# A helical minibinder against a Cellulosilyticum acetyltransferase

Target, a GCN5-related N-acetyltransferase from Cellulosilyticum: MFIRDIQAQDQAIYMQMSKDFYHSDATLFAMTDEQLQATLQKALQNSPFLRLVIIEEEQKTVGYGLLAFYWSNEAGGMVTQLEEFYVLPEYRGKQLGSQFLNWLIDSYSDQTARFRLEICSSNVGAKKLYEKYGFSTLDYIQMIKDMQ

Starting binder: SEEEENDKVLSELMTKYSKKFDKLLKLAKSGQFDEFMKAFEKTRKEAVKDLIKLFAKYAENPKFIELLTQYATYFANELERAKEFAAKAYEKAQ

In silico complex, binder last:
Amino acid sequence: MFIRDIQAQDQAIYMQMSKDFYHSDATLFAMTDEQLQATLQKALQNSPFLRLVIIEEEQKTVGYGLLAFYWSNEAGGMVTQLEEFYVLPEYRGKQLGSQFLNWLIDSYSDQTARFRLEICSSNVGAKKLYEKYGFSTLDYIQMIKDMQ
Amino acid sequence: SEEEENDKVLSELMTKYSKKFDKLLKLAKSGQFDEFMKAFEKTRKEAVKDLIKLFAKYAENPKFIELLTQYATYFANELERAKEFAAKAYEKAQ
Repeated sequence: MFIRDIQAQDQAIYMQMSKDFYHSDATLFAMTDEQLQATLQKALQNSPFLRLVIIEEEQKTVGYGLLAFYWSNEAGGMVTQLEEFYVLPEYRGKQLGSQFLNWLIDSYSDQTARFRLEICSSNVGAKKLYEKYGFSTLDYIQMIKDMQ
Repeated sequence: SEEEENDKVLSELMTKYSKKFDKLLKLAKSGQFDEFMKAFEKTRKEAVKDLIKLFAKYAENPKFIELLTQYATYFANELERAKEFAAKAYEKAQ
């Protein structure tokens, strides 16, 4: 596994993978190209708040990761949040999730106070994987207000 | 540089078609199926025309042709996704 920062030439494959990541019931929600391009532009401009990485196997793009960074008084420092982790269907079941988590922890362990992520409660397999790596559940209700 | 020019070509191509794909999705969501079909065919024909010109222009640059192929694949997949979404929305509206 080789992990690198996203570059402008990755735009088409990133757009495809990110739309696949966010696919659900097509009658309820769809990501726009404008939304995905905004995230890409922030990453290409080296925003301190996020990082987009391309995951490669044998010099082929097989996935991507999106990290977010913020300060938390409760955590006692910087939080590194795994926002998105996506692997192309043909590369799933090859332990790329574990390899990515090793890379994430190794890359940020000396500068982050907390790693954070979100999973669907029904995803028992992902929960077990993350617990193996020392993640535990936070007992908070998450609330949002969308600003249009 | 040649790399900067190539990046500009791909950026302009993506910007143009991203707007068109977002419009197709809006038309389908709002139930404007006749307008969707008109915009879909126009977008499809325009994408074929633009891609043929670019593949011909850059035919001797195999690295850039590989990138153009990724864009062509993305455009084809987005048109198919938009058509499937519109068909599903039309069926529910009956």

The site on the target comprised a helical stretch from A8 to K19, a loop region including H23 and L28 to T32, and a further helical stretch carrying D33, E34 and Q37. The starting binder faced it with helices 1 and 3. All structures and binding effects described here were computed, and none was measured.

Each candidate carried one or more swaps in the binder and was compared with the template, the best design up to that point.

## The centre and edges of the binding face

Y74R was predicted to weaken binding greatly. Binder Y74, on helix 3, had lain against target M15 and Q16 while hydrogen bonding to D33. With arginine, the binder could not be placed reliably. A positive charge might seem suited to D33, but a flexible arginine probably could not replace the ring's flat packing surface, and it may have been repelled by target K19.

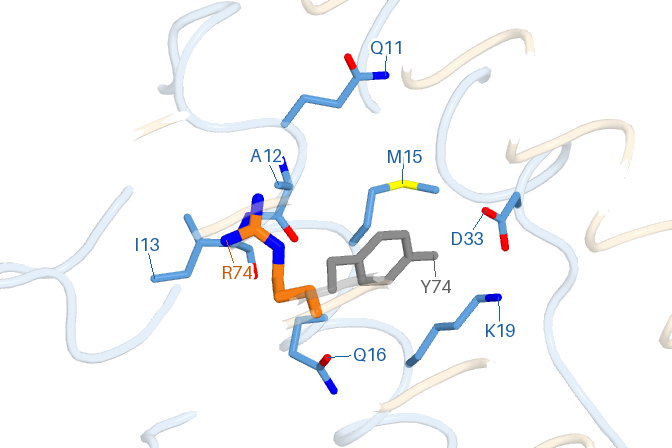
Y74R laid onto the earlier pose near target M15, Q16, K19 and D33, with the old side chain gray, the new one orange and target residues blue, as in all close-ups. The close-ups each come from a single predicted structure, whose polar contacts are dashed; the description keeps to bonds found in a majority of the models.

K29W, on helix 1, was also far inferior by the score. The lysine had made no lasting contact with the target, yet tryptophan left the complex without a dependable arrangement. The contacts did not explain why.

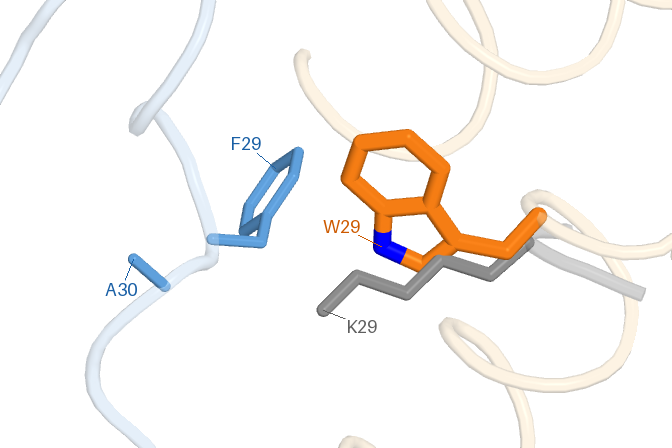
K29W beside target F29 and A30.

With S11D, the modelled interface improved. Binder S11, on helix 1, had only grazed target Q11, and the aspartate made no steady contact. The visible gain lay elsewhere, as binder Y74 began to pack against and hydrogen bond to target K19. The benefit may therefore have come from a small adjustment in how the binder sat. This candidate became the template.

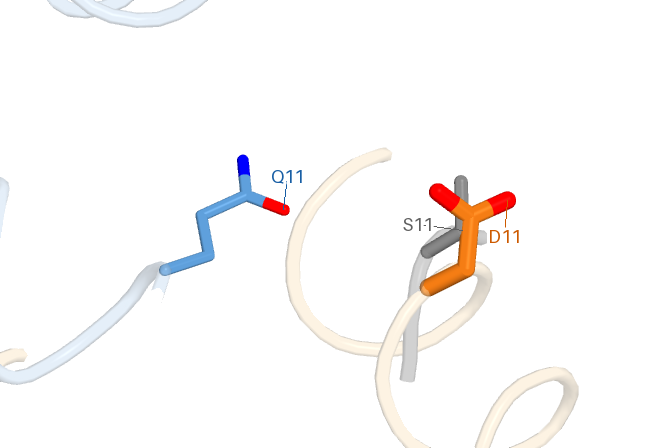
S11D beside target Q11.

K88V left predicted binding essentially unchanged and was not kept. The lysine, late in helix 3, had brushed target D25, whereas valine had no consistent partner. Binder Y74 also lost its packing against target K19. The lysine's marginal approach to an acidic residue apparently contributed little.

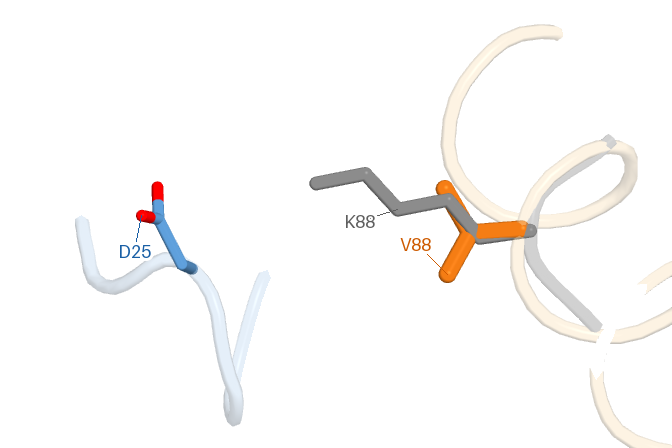
K88V near target D25.

## The contacts around target Q9 and Q11

D7I was predicted to strengthen binding. The aspartate, early in helix 1, had not engaged the target, while isoleucine made light contact with target A8 and Q9. A nonpolar side chain could cover the alanine methyl and the glutamine's carbon stem more cheaply than a charged group that prefers water, which may explain the gain. I7 joined D11 in the template.

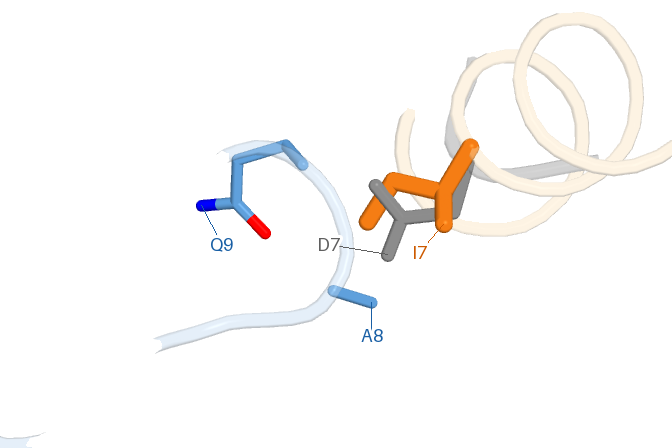
D7I beside target A8 and Q9.

The modelled interface deteriorated sharply with D11L. The aspartate had been in faint contact with target Q11, but leucine packed against target Q41 in a shifted pose. Binder I7, M14 and K19 gained contacts with target A8, Q37 and E34, respectively. Meanwhile, binder M14 left target A12 and M15, and binder S18 lost its hydrogen bond to target D33. The leucine seemed to draw the binder toward another surface at the expense of its central contacts.

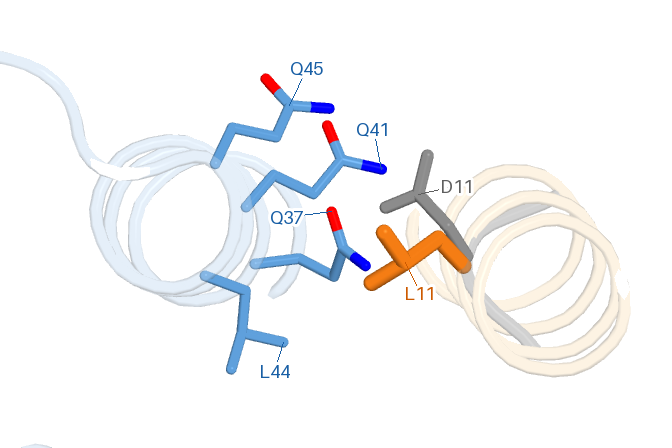
D11L near target Q37, Q41, L44 and Q45, with the old binder laid onto the new pose.

D11E + D22E + E78I proved far inferior by the score. Besides D11's light touch on target Q11, the template had hydrogen bonds from binder D22 to the backbone of target D33 and E34, and a salt bridge from binder E78 to target K19. The candidate had no credible docked arrangement. Lengthening D22 could have spoiled the backbone geometry, and isoleucine could not form the salt bridge, but no single swap could be blamed.

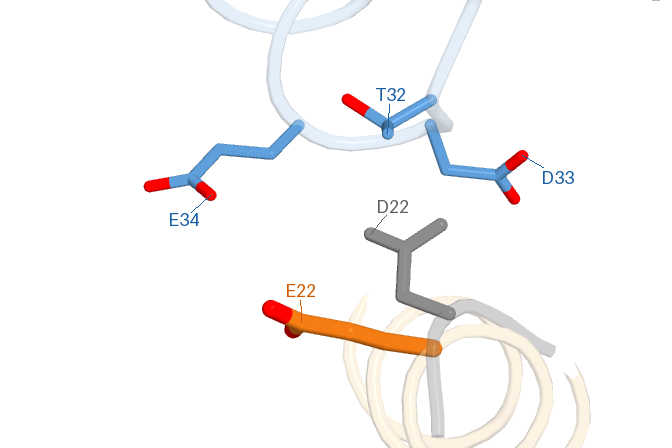
D22E laid onto the earlier pose beside target T32, D33 and E34.

L67F, on helix 3, made no real difference to predicted binding. Phenylalanine rested on target Q9, as leucine had. Binder I7 and L10 gained packing on Q9, and binder Y74 on target A12. However, binder S18 lost packing on target D33 and its hydrogen bond to Q37, while binder D22 lost its bond to the D33 backbone. Gains at one end apparently offset losses at the other, and L67 stayed.

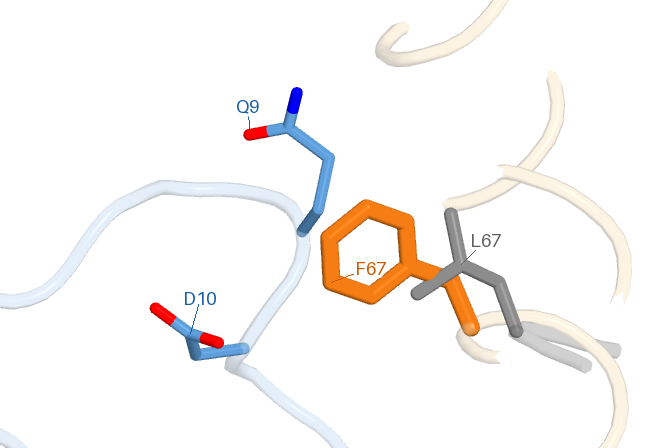
L67F beside target Q9 and D10.

## The target loop around H23 and A30

R81Y scored level with the template and was not adopted. Binder R81, on helix 3, had packed against target K19 and L28, formed a salt bridge with D20 and hydrogen bonded to H23. Tyrosine instead lay against target H23 and A30 and hydrogen bonded to the F29 backbone, while binder I7 gained packing on target Q9. Aromatic contact with the loop thus seemed able to compensate for a lost charge pair.

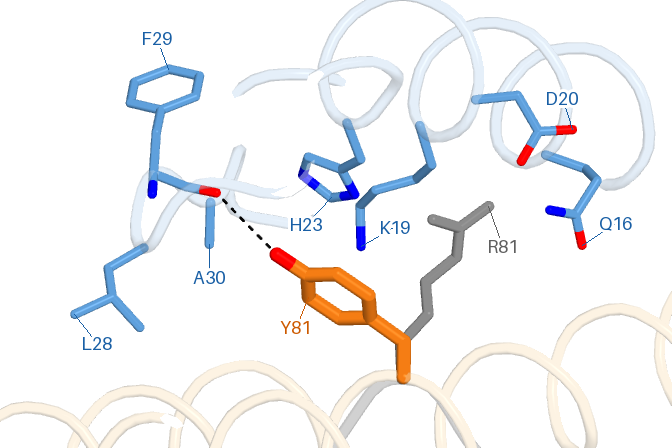
R81Y among target K19, D20, H23, L28, F29 and A30.

I52A + K53A + R81W was superior by the score. Positions 52 and 53, on helix 2, had no stable target contact before or after. Tryptophan gave up the arginine's salt bridge and hydrogen bond to pack against target H23 and A30, and binder I7 again settled onto target Q9. The broad indole ring was a plausible source of the gain, although this candidate could not separate it from indirect effects of the alanines. All three swaps entered the template.

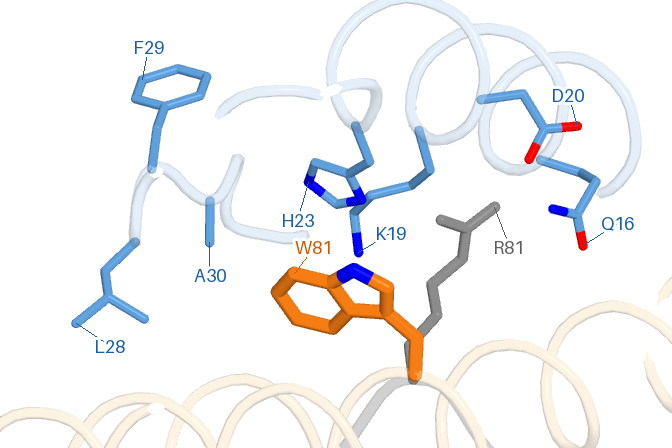
R81W among target K19, D20, H23, L28, F29 and A30.

With I7L + W81Y + Y90R, the modelled interface held steady. Leucine preserved the packing on target Q9, tyrosine preserved that on target H23 and A30, and binder position 90 remained unengaged. Binder Y71 gained packing on target Q11, while binder L25 lost target A30. Similar side chains appeared to be tolerated at 7 and 81, at least in this combination, but the template was retained.

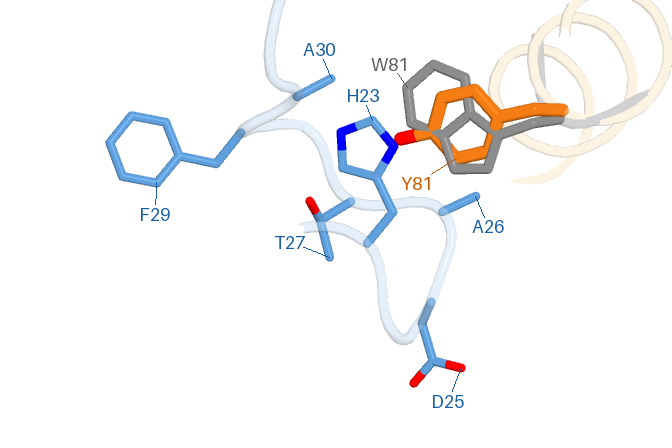
W81Y near target H23, D25, F29 and A30.

## The contacts flanking the central tyrosine

S18R + T73Y + W81Y was predicted to weaken binding severely. Binder S18 had fitted against target D33 and hydrogen bonded to it, T73 had skimmed target Q16, and W81 had covered target H23 and A30. No trustworthy pose emerged for the candidate. Since Y81 had been tolerated before, suspicion fell on the other swaps, each of which replaced a small side chain with a bulky one. Crowding was plausible, but their effects were not separated.

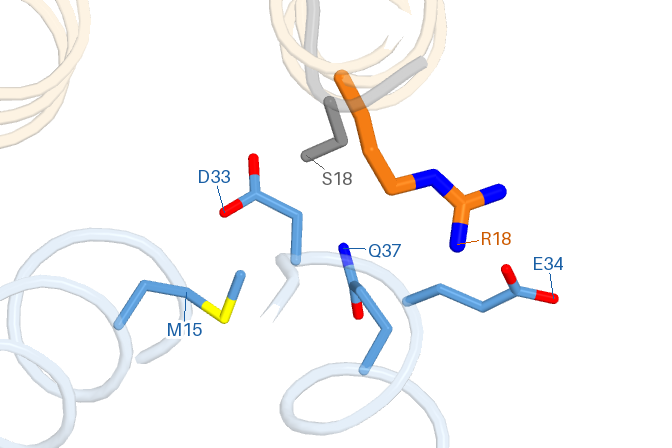
S18R laid onto the earlier pose near target M15, D33, E34 and Q37.

Y71N caused a large deterioration in the modelled interface. The tyrosine, on helix 3, had packed against target A12 and hydrogen bonded to Q11. Asparagine scarcely reached A12 and lost the hydrogen bond, and binder I7 no longer packed on target Q9. Polarity alone seemed insufficient here, probably because the ring supplied both packing surface and the reach to place a hydroxyl.

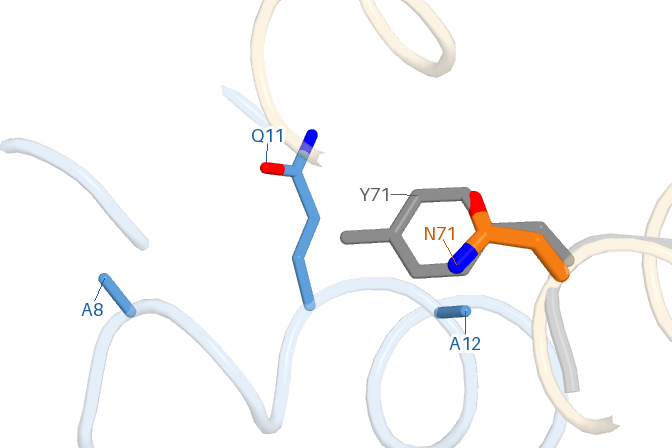
Y71N beside target A8, Q11 and A12.

W81L was far inferior to the template by the score. Where tryptophan had spanned target H23 and A30, leucine made only glancing contact with H23. Binder L25 also lost its packing on A30. Hydrophobicity was apparently not enough, and the loop seemed to need a longer, flatter side chain.

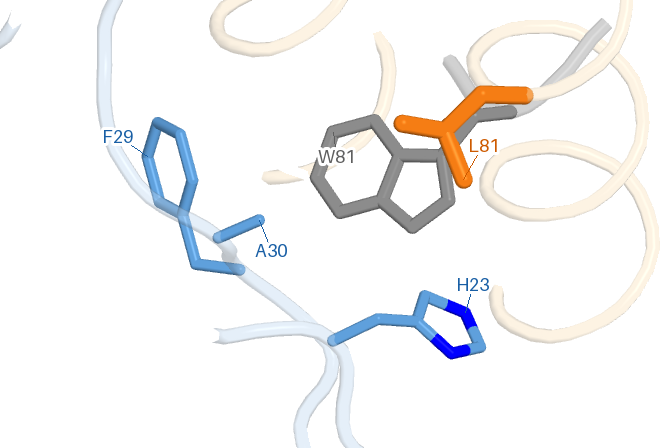
W81L beside target H23, F29 and A30.

## Helix 2 and the two sides of the target loop

E41D was predicted to strengthen binding. Neither acid at this helix 2 position made steady contact with the target. Elsewhere, binder D11 gained a hydrogen bond to target Q11, and binder Y71 gained packing on the same residue. Those contacts may have accounted for the benefit, though they did not show how shortening a remote side chain produced it. D41 was carried forward.

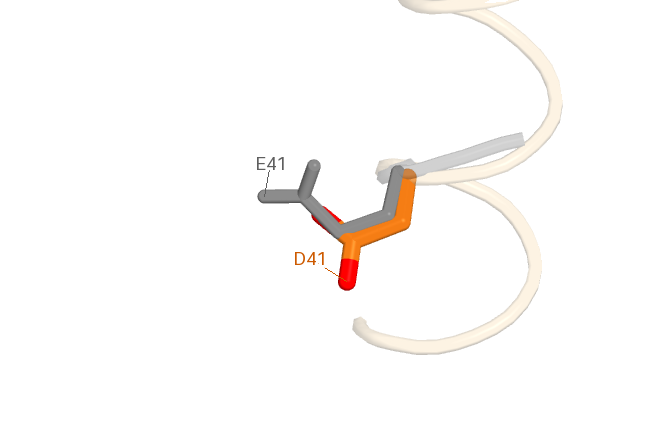
E41D, with no target residue close enough to be drawn.

With D22H, predicted binding weakened drastically. Binder D22 had packed against target T32 and D33 and hydrogen bonded to the backbone of D33 and E34, despite their like charges. With histidine, no reliable complex was modelled. A short carboxylate is well suited to accepting hydrogen bonds from exposed backbone NH groups at the start of a helix. That fit probably mattered more than relieving the charge repulsion.

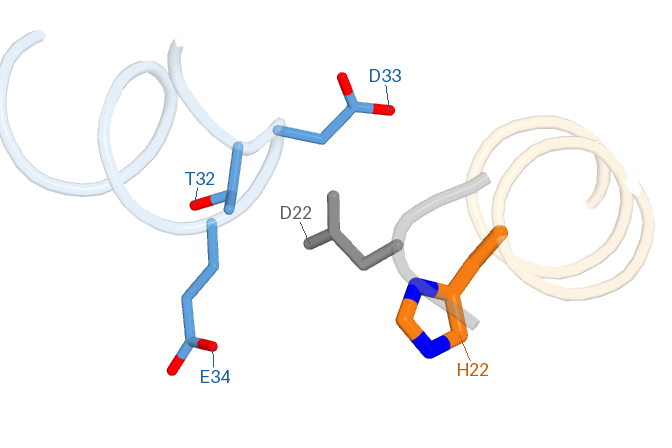
D22H beside target T32, D33 and E34.

W81R, which restored the starting residue, made the modelled interface deteriorate markedly. Tryptophan's packing on target H23 and A30 gave way to slight contact with target K19 and F29, and the arginine did not recover its former salt bridge to D20. Binder I7 lost packing on target Q9, D11 its hydrogen bond to target Q11, and D22 its packing on target T32. This isolated swap supported the value of W81 in this template, where the ring may have steadied the whole pose.

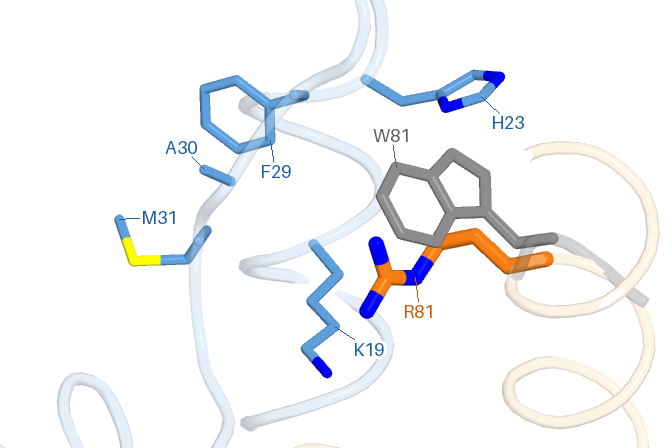
W81R near target K19, H23, F29, A30 and M31.

## The resulting interface

The best design carried D7I + S11D + E41D + I52A + K53A + R81W. It was far superior to the starting binder by the score, and its interface was predicted with confidence.

Final binder: SEEEENIKVLDELMTKYSKKFDKLLKLAKSGQFDEFMKAFDKTRKEAVKDLAALFAKYAENPKFIELLTQYATYFANELEWAKEFAAKAYEKAQ

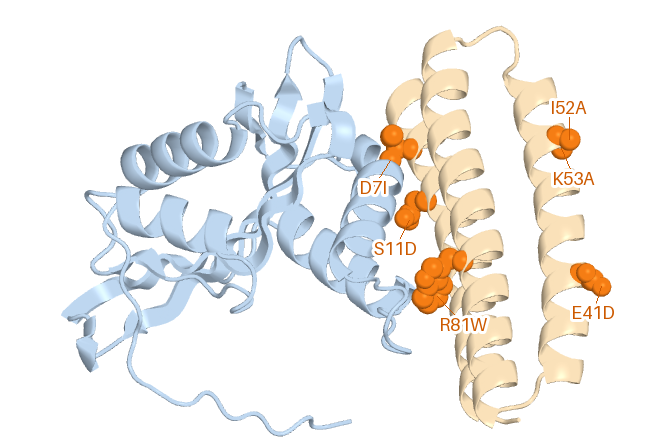
The whole final complex, with the target pale blue, the binder pale orange and the side chains that differ from the start as orange spheres.

## What this target favored

The predictions favored a row of aromatic side chains on binder helix 3: Y71 at target Q11 and A12, Y74 across target M15, Q16, K19 and D33, and W81 at target H23 and A30. Tyrosine was a plausible alternative at 81. Alongside them, binder N77 hydrogen bonded to target Q16, E78 paired with target K19, and F85 packed on target L28, though none was tested alone.

On helix 1, the predictions favored an aliphatic residue at 7 for target Q9, aspartate at 11 for target Q11, and aspartate at 22 for the backbone of target D33 and E34. The small S18 bonded to target D33 and Q37, with binder M14, F21 and L25 supplying nonpolar packing. Away from the interface, D41 helped for unclear reasons, and A52 and A53 had no separately established benefit.

The predictions argued against replacing the aromatic rings with non-aromatic side chains, and against leucine at 11, histidine at 22 and tryptophan at 29. Added bulk at 18 or 73 and loss of the E78 salt bridge also called for caution, although these were seen only in combination with other swaps.